Scientist: What is the target, and where is its site?

Colleague: It is a plant-type leucine-rich repeat N-terminal domain protein from Acereae, possibly just one domain. The site lies near this sequence's C-terminus: a strand, a short helix and surrounding loops. All structures and binding effects here are computed, not observed.

Scientist: The target sequence is MGSSWSFFTFMNLCFLFFFLQLTASSSRKPLCHEVEHYALIQFKESLFIDKSWVQLGISNDPSAYCKTALWNLEENSDCCSWDGVECNEETGYVIKLDLSSSCLYGSINSTSTLFHLVHLQWLSLAHNDFNDSKIPSGIMNLSRLLHLNLSISHFSGQIPPEMLELSNLEFLDLSHNSLQG

The starting minibinder is MKKILIIKIDVDKDDDEQIKSAFDFAKRILEKRQKKDEIVKIILTVTSDGGSKTKPFTSFEELLKLEEELLS

Structure prediction before any mutation:
Amino acid sequence: MGSSWSFFTFMNLCFLFFFLQLTASSSRKPLCHEVEHYALIQFKESLFIDKSWVQLGISNDPSAYCKTALWNLEENSDCCSWDGVECNEETGYVIKLDLSSSCLYGSINSTSTLFHLVHLQWLSLAHNDFNDSKIPSGIMNLSRLLHLNLSISHFSGQIPPEMLELSNLEFLDLSHNSLQG
Amino acid sequence: MKKILIIKIDVDKDDDEQIKSAFDFAKRILEKRQKKDEIVKIILTVTSDGGSKTKPFTSFEELLKLEEELLS
Repeated sequence: MGSSWSFFTFMNLCFLFFFLQLTASSSRKPLCHEVEHYALIQFKESLFIDKSWVQLGISNDPSAYCKTALWNLEENSDCCSWDGVECNEETGYVIKLDLSSSCLYGSINSTSTLFHLVHLQWLSLAHNDFNDSKIPSGIMNLSRLLHLNLSISHFSGQIPPEMLELSNLEFLDLSHNSLQG
Repeated sequence: MKKILIIKIDVDKDDDEQIKSAFDFAKRILEKRQKKDEIVKIILTVTSDGGSKTKPFTSFEELLKLEEELLS
């Protein structure tokens, strides 16, 4: 007789606990995908952070800062929470990367892991220093781009013909570079 | 409502190869998007020793005319 009541109480607590875990699990937003997490870190590590823009007092723009400085591979790091990164809330894929004025220096080549972020819809690398490098043909892999801003970034060489394959673009800014020059 | 692409590019007035390449790109993307019934607005800045001039273009004919003027 007493064991029947104890069993009933235990079963009700187990159902409540299980139900609470189900509801908590179903309300969790997806985390950054490991492939894209790694791709963002490899992209960060392929470049240098040049703080001279900030050190020279040109940082009259309070929004200018080295956005990638705190990106890391630690277990609690969700790339969807990183500065400059925005993810689709349903899928967890990176859909926006805003690295405007982010202290970036170096070159981007066609094998860059930047071009593994195939879900990107919005990309800005404006106001950085890509050291007279060419816009790489790997840009065609970002076929979902609606917005691409590469302005004021010391790109040079020809506009790659692969740019024509970005059929979803609504905005393209290539101004204030040394393209063709 | 038609899809719109806004493109910003600039050229150096004294660099004929840059002008030819930039206008080839502009003409190709305009043609490709017009086949899809889309609108392209090209904001072109021409830089020279005396400064920069910026002008919007939306037609193939306007681009051909400006290219001819710049390469003369």

How do they meet?

Colleague: Residues numbered up to 72 will be the binder's, higher ones the target's. The binder's first strand pairs with the target's around Leu172, while its helix covers Ile159, Met163 and Leu164. Each trial edits the baseline, the best design so far.

Scientist: Suppose we introduce arginine in place of Lys3, methionine in place of Ser21 and phenylalanine in place of Thr47. What happens to binding?

Colleague: It likely improves. Arg3, in a loop, keeps its Asn168 contacts and adds a salt bridge to Glu170. Helix residue 21 previously touched only Gln180; the longer, nonpolar methionine also reaches Ile159, Leu179 and Gly181. Phe47 gives the second strand a contact with His176. Any could contribute, and all three enter the baseline.

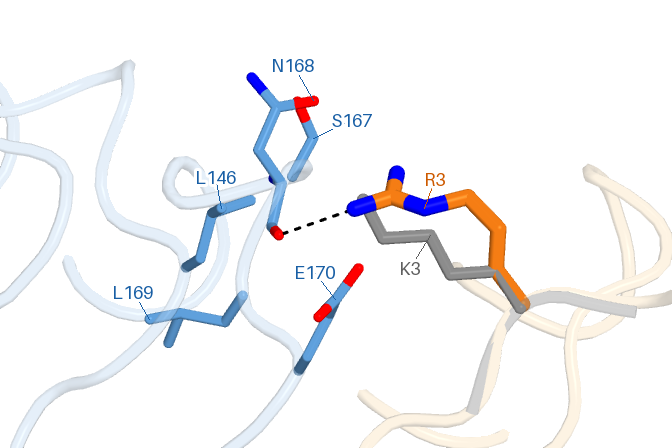
Arginine in place of Lys3 near Asn168 and Glu170, with old side chains gray, new ones orange and target residues blue. Dashes in these pictures mark polar contacts in a single prediction; only those that persist from model to model count as bonds in the text.

Scientist: What's the outcome of glutamate in place of Arg3, arginine in place of Lys8 and glutamine in place of Glu17?

Colleague: A predicted reduction. Glu3 loses its target contacts, perhaps repelled by Glu170. Arg8 keeps the strand pairing but lacks lysine's salt bridge to Asp173. Gln17 gains a backbone bond to Gly181, apparently too little compensation.

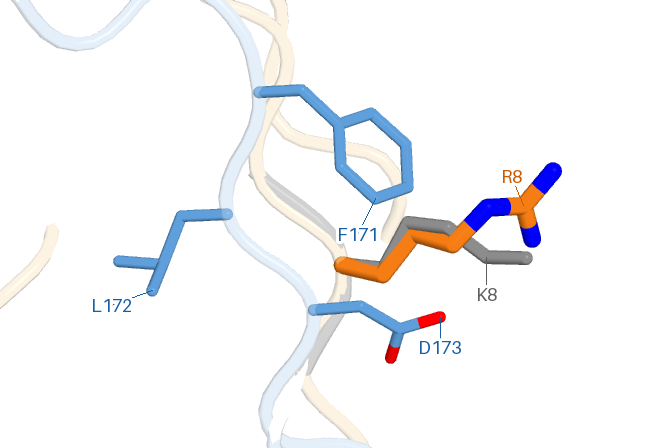
Arginine in place of Lys8, beside Phe171 and Asp173.

Scientist: Do lysine in place of Leu5, tryptophan in place of Ile6 and leucine in place of Lys8 strengthen binding?

Colleague: No, predicted binding falls sharply, with no reliable placement. All three original strand residues lay against Phe171. Adding charge and bulk there while removing the Asp173 salt bridge may disrupt the pairing.

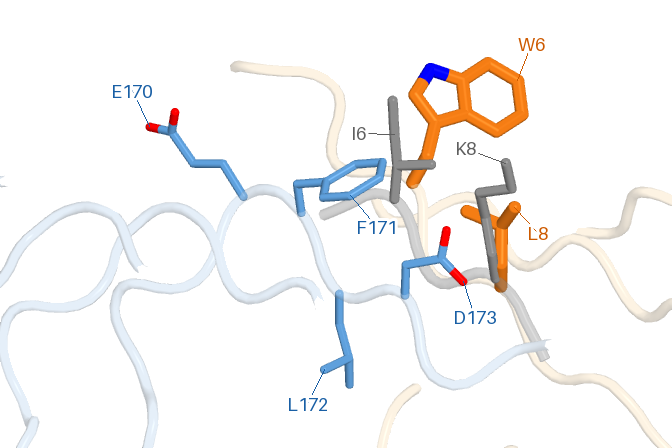
Leucine in place of Lys8 and tryptophan in place of Ile6 near Phe171, overlaid on the earlier pose.

Scientist: Would valine in place of Ile4, threonine in place of Asp10 and serine in place of Glu17 improve the binder?

Colleague: Probably not; it looks unchanged. Position 4 still only grazes the target. Thr10 preserves the hydrogen bond to His176, and Ser17 bonds to Gly181, but Lys8 loses its salt bridge. Gains and losses may cancel, and the baseline stays.

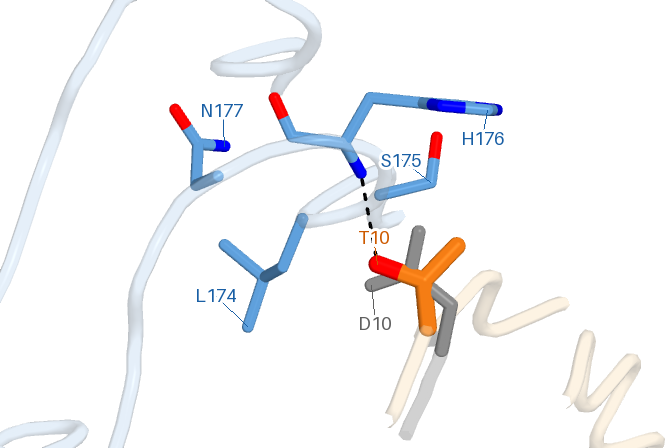
Threonine in place of Asp10, beside Ser175 and His176.

Scientist: With asparagine in place of Ile7, glycine in place of Glu17 and leucine in place of Phe25, how would it fare?

Colleague: Likely far worse, with no dependable pose. Ile7 and Phe25 both covered Leu172, and Phe25 also met Ile159, Met163 and Leu164. Polar or smaller replacements may underfill this hydrophobic patch, while glycine can loosen the helix.

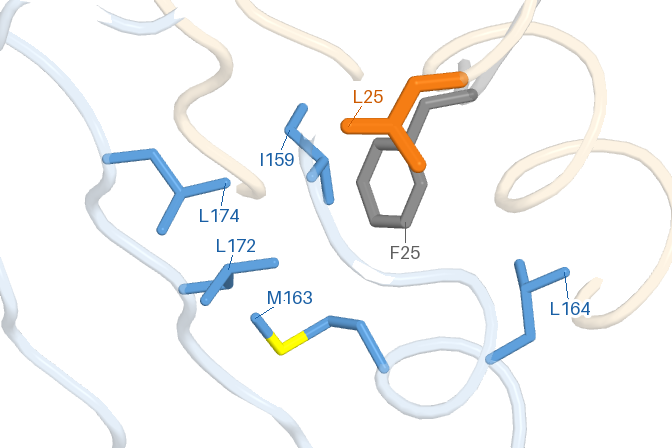
Leucine in place of Phe25 near Met163 and Leu172, overlaid on the earlier pose.

Scientist: Suppose we put valine in place of Ile6, and tyrosine in place of both Ile9 and Asp10?

Colleague: Binding would probably weaken greatly. Val6 keeps isoleucine's contacts, but Tyr9 loses the close packing on Leu174, and Tyr10 the hydrogen bond to His176. Two rings may crowd this end of the strand.

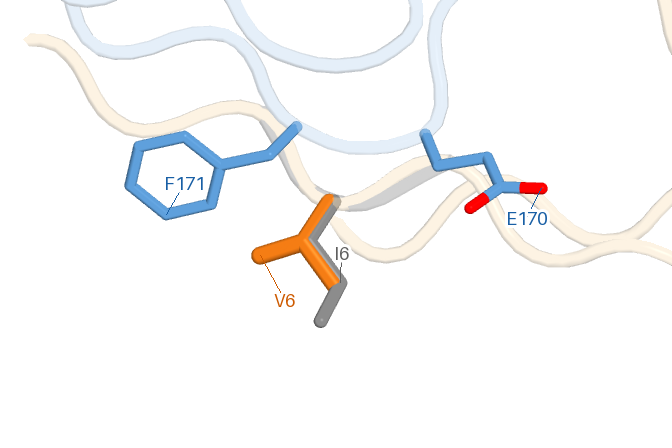
Valine in place of Ile6, beside Glu170 and Phe171.

Scientist: What comes of phenylalanine in place of Ile7, leucine in place of Gln18 and proline in place of Arg33?

Colleague: A large predicted reduction, and the binder shifts. Phe7 still meets Leu172, and Leu18 trades a hydrogen bond for packing around Leu179. Proline cannot supply Arg33's hydrogen bonds to the backbone of Leu166, Ser167 and Leu169, and may distort the helix.

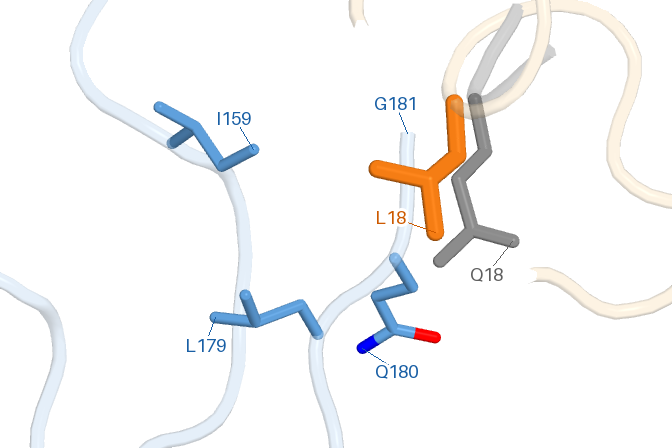
Leucine in place of Gln18 near Ile159 and Leu179, with the old binder overlaid on the new pose.

Scientist: Do isoleucine in place of Arg3, arginine in place of Lys8 and tyrosine in place of Phe25 bring stronger binding?

Colleague: No, modelled binding weakens greatly. Ile3 loses Asn168 and Glu170, although Arg8 retains the salt bridge this time. Tyr25 keeps the ring's contacts, but its hydroxyl may suit those nonpolar neighbours poorly.

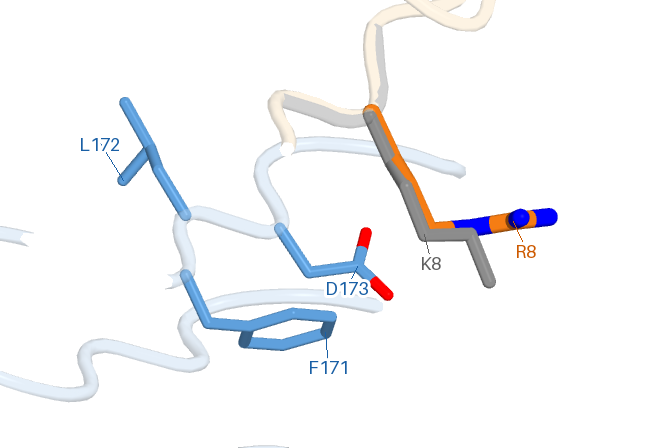
Arginine in place of Lys8, with Phe171, Leu172 and Asp173.

Scientist: Would serine in place of Asp10, arginine in place of Lys32 and isoleucine in place of Thr54 help?

Colleague: Probably, yes. Ser10 keeps aspartate's contacts without its charge. Arg32 retains the helix's hydrogen bond to Leu164 and salt bridge to Glu165, and adds packing against Leu164. Arg3, Lys8 and Glu17 gain bonds to the target's backbone, while Gln18 loses one. Ile54, in the third strand, has no lasting target contact. Credit can't be separated, and all three join the baseline.

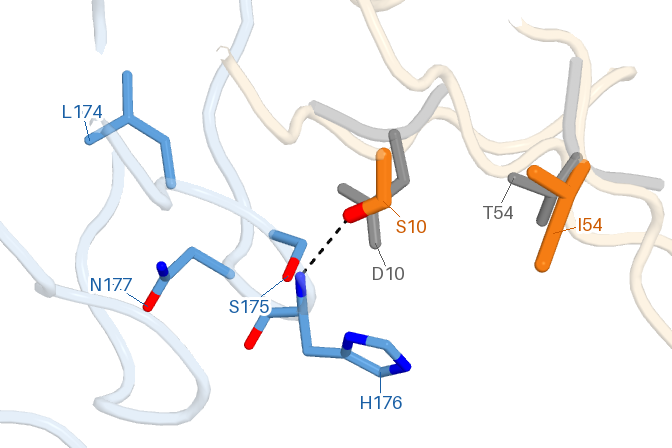
Serine in place of Asp10 and isoleucine in place of Thr54, with Ser175 and His176.

Scientist: Were it to carry lysine in place of Arg3, methionine in place of Lys8 and valine in place of Ser10, how would it compare?

Colleague: Likely far worse, without a credible pose. Methionine cannot form the Asp173 salt bridge, valine lacks a hydroxyl to bond with His176, and lysine previously missed Glu170. Three polar anchors may fail together.

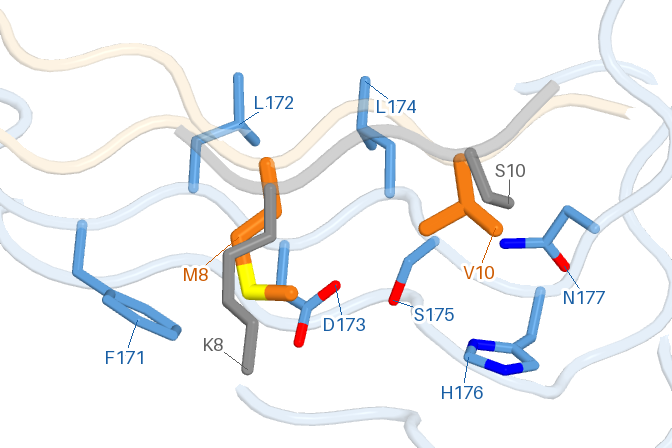
Methionine in place of Lys8 and valine in place of Ser10 near Asp173 and His176, overlaid on the earlier pose.

Scientist: Suppose we introduce isoleucine in place of Arg32, tryptophan in place of Arg33 and tyrosine in place of Phe47?

Colleague: Binding would probably drop steeply. Ile32 and Trp33 still touch the target, but the arginines' hydrogen bonds and salt bridge vanish, suggesting that packing alone is insufficient here. Tyr47 only brushes His176.

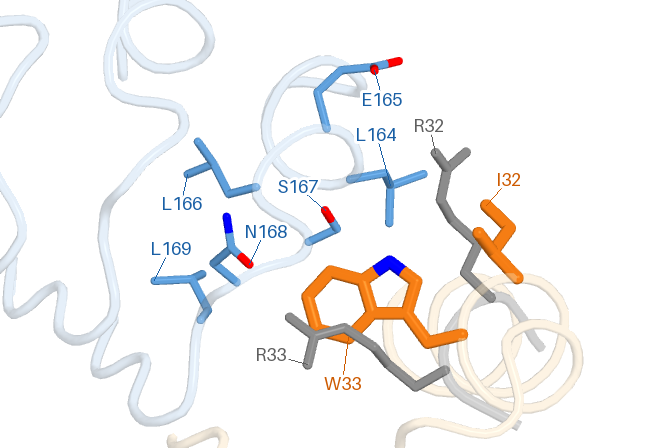
Tryptophan in place of Arg33 and isoleucine in place of Arg32, beside Leu164 through Leu169.

Scientist: What's the outcome of alanine in place of Ile7, leucine in place of Ser10 and arginine in place of Phe25?

Colleague: A large predicted reduction, with no trustworthy placement. Alanine offers Leu172 less cover, leucine removes serine's hydroxyl, and arginine would bring charge into the hydrophobic patch.

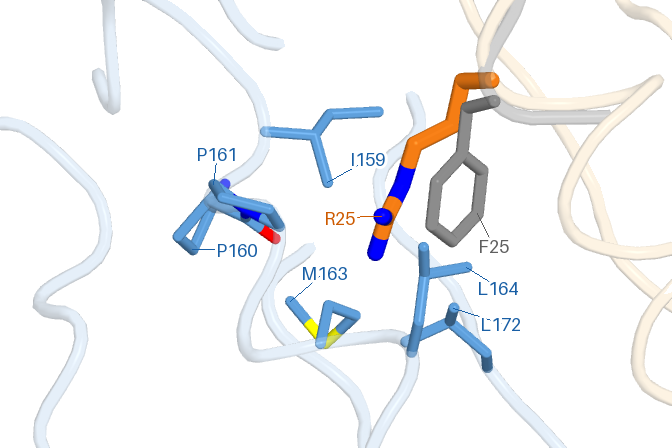
Arginine in place of Phe25 near Ile159 and Leu164, overlaid on the earlier pose.

Scientist: Do lysine in place of Arg3, alanine in place of Ile9 and tyrosine in place of Ile29 strengthen binding?

Colleague: No, computed binding is much weaker. Lys3 keeps Asn168 but loses Ser167 and Glu170. Tyr29 stays against Leu164 and adds a bond to Leu166. Ala9, like this baseline's isoleucine, hardly meets the target. These contacts don't fully explain the drop.

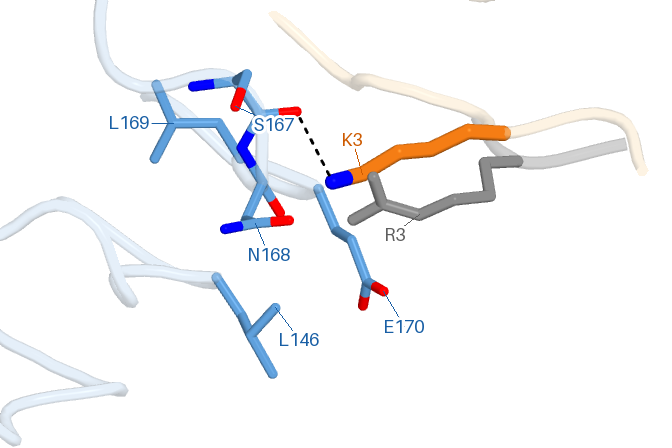
Lysine in place of Arg3, near Ser167, Asn168 and Glu170.

Scientist: Would leucine in place of Lys8, phenylalanine in place of Gln18 and tyrosine in place of Arg28 make it better?

Colleague: Probably not; it looks far worse, and its pose is uncertain. Leucine cannot pair with Asp173's charge, and the new rings may fit poorly where flexible helix side chains met Gln180 and Leu164.

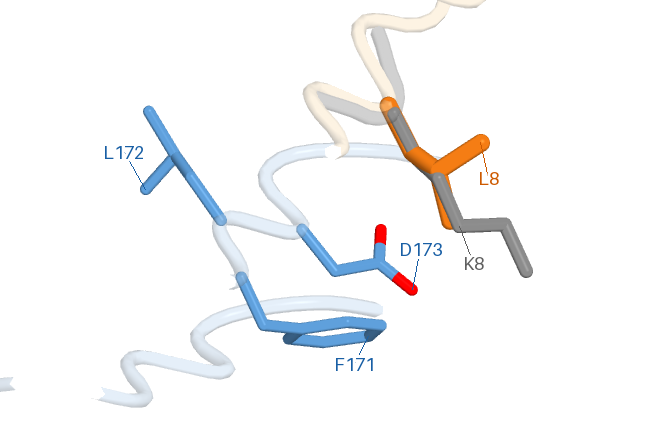
Leucine in place of Lys8, near Phe171 and Asp173.

Scientist: How would it fare with leucine in place of Ile4, glutamine in place of Asp15 and glutamate in place of Arg33?

Colleague: Likely far worse. Positions 4 and 15 had only marginal contacts, whereas Glu33 loses all of arginine's, plausibly because a carboxylate cannot donate hydrogen bonds to backbone carbonyls. Arg3's salt bridge also disappears.

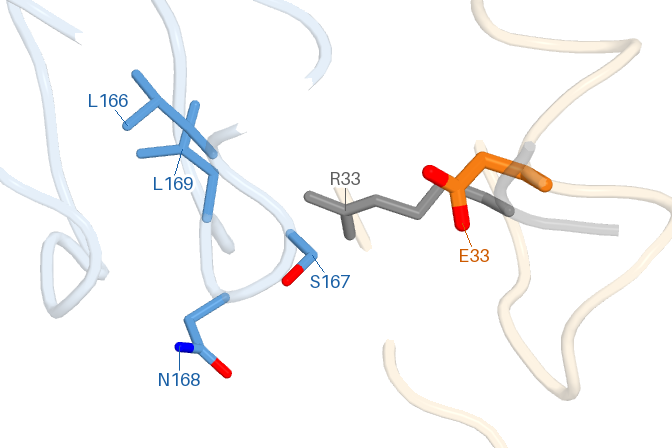
Glutamate in place of Arg33, near Leu166, Ser167 and Leu169.

Scientist: Suppose we put tyrosine in place of Arg3, glutamine in place of Lys8 and aspartate in place of Glu38?

Colleague: Binding would probably weaken greatly. Tyr3 loses its hold, and Gln8 keeps most strand pairing but loses Phe171, so neither position forms a salt bridge. Loop position 38 stays off the interface.

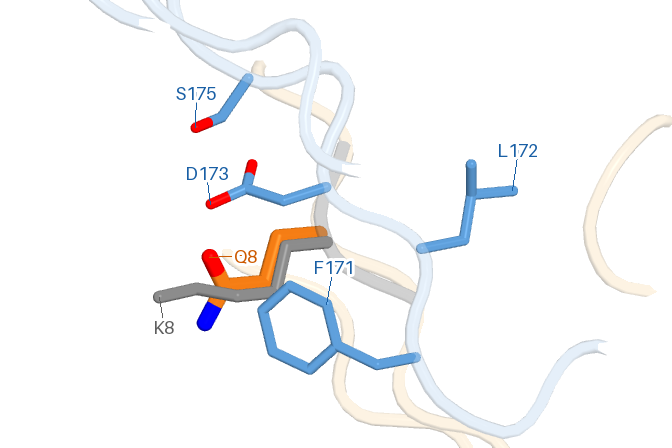
Glutamine in place of Lys8, beside Phe171 and Asp173.

Scientist: Which design is best overall?

Colleague: The one carrying Arg3, Ser10, Met21, Arg32, Phe47 and Ile54. It is predicted to bind better than the start, with a confidently modelled interface.

Its sequence is MKRILIIKISVDKDDDEQIKMAFDFAKRILERRQKKDEIVKIILTVFSDGGSKIKPFTSFEELLKLEEELLS

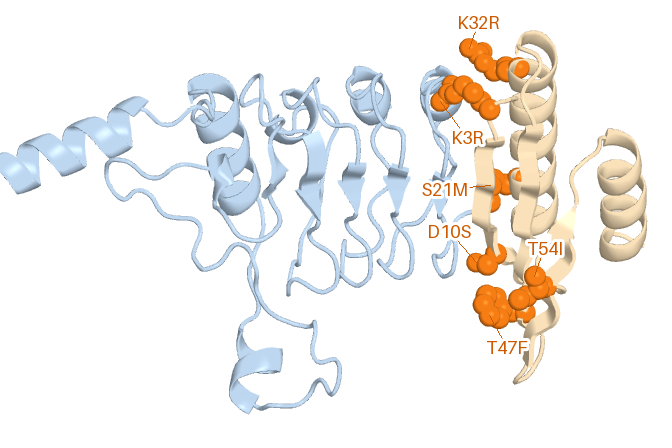
The final complex, target pale blue and binder pale orange, with changed side chains as orange spheres.

Scientist: So what does this target want?

Colleague: The predictions favor a paired strand with nonpolar Leu5, Ile6 and Ile7, alongside Met21, Phe25 and Ile29 over the hydrophobic patch and Phe47 against His176. Around these, they favor positive charges: Arg3 for Glu170, Lys8 for Asp173 and Arg32 for Glu165, plus Arg33 bonding to the loop backbone. Position 10 suits a small polar side chain.

Because edits came in groups, individual roles remain inferences. Still, the predictions argue against removing those positive charges, putting nonpolar or bulky residues at position 10, or making positions 7 and 25 smaller or more polar.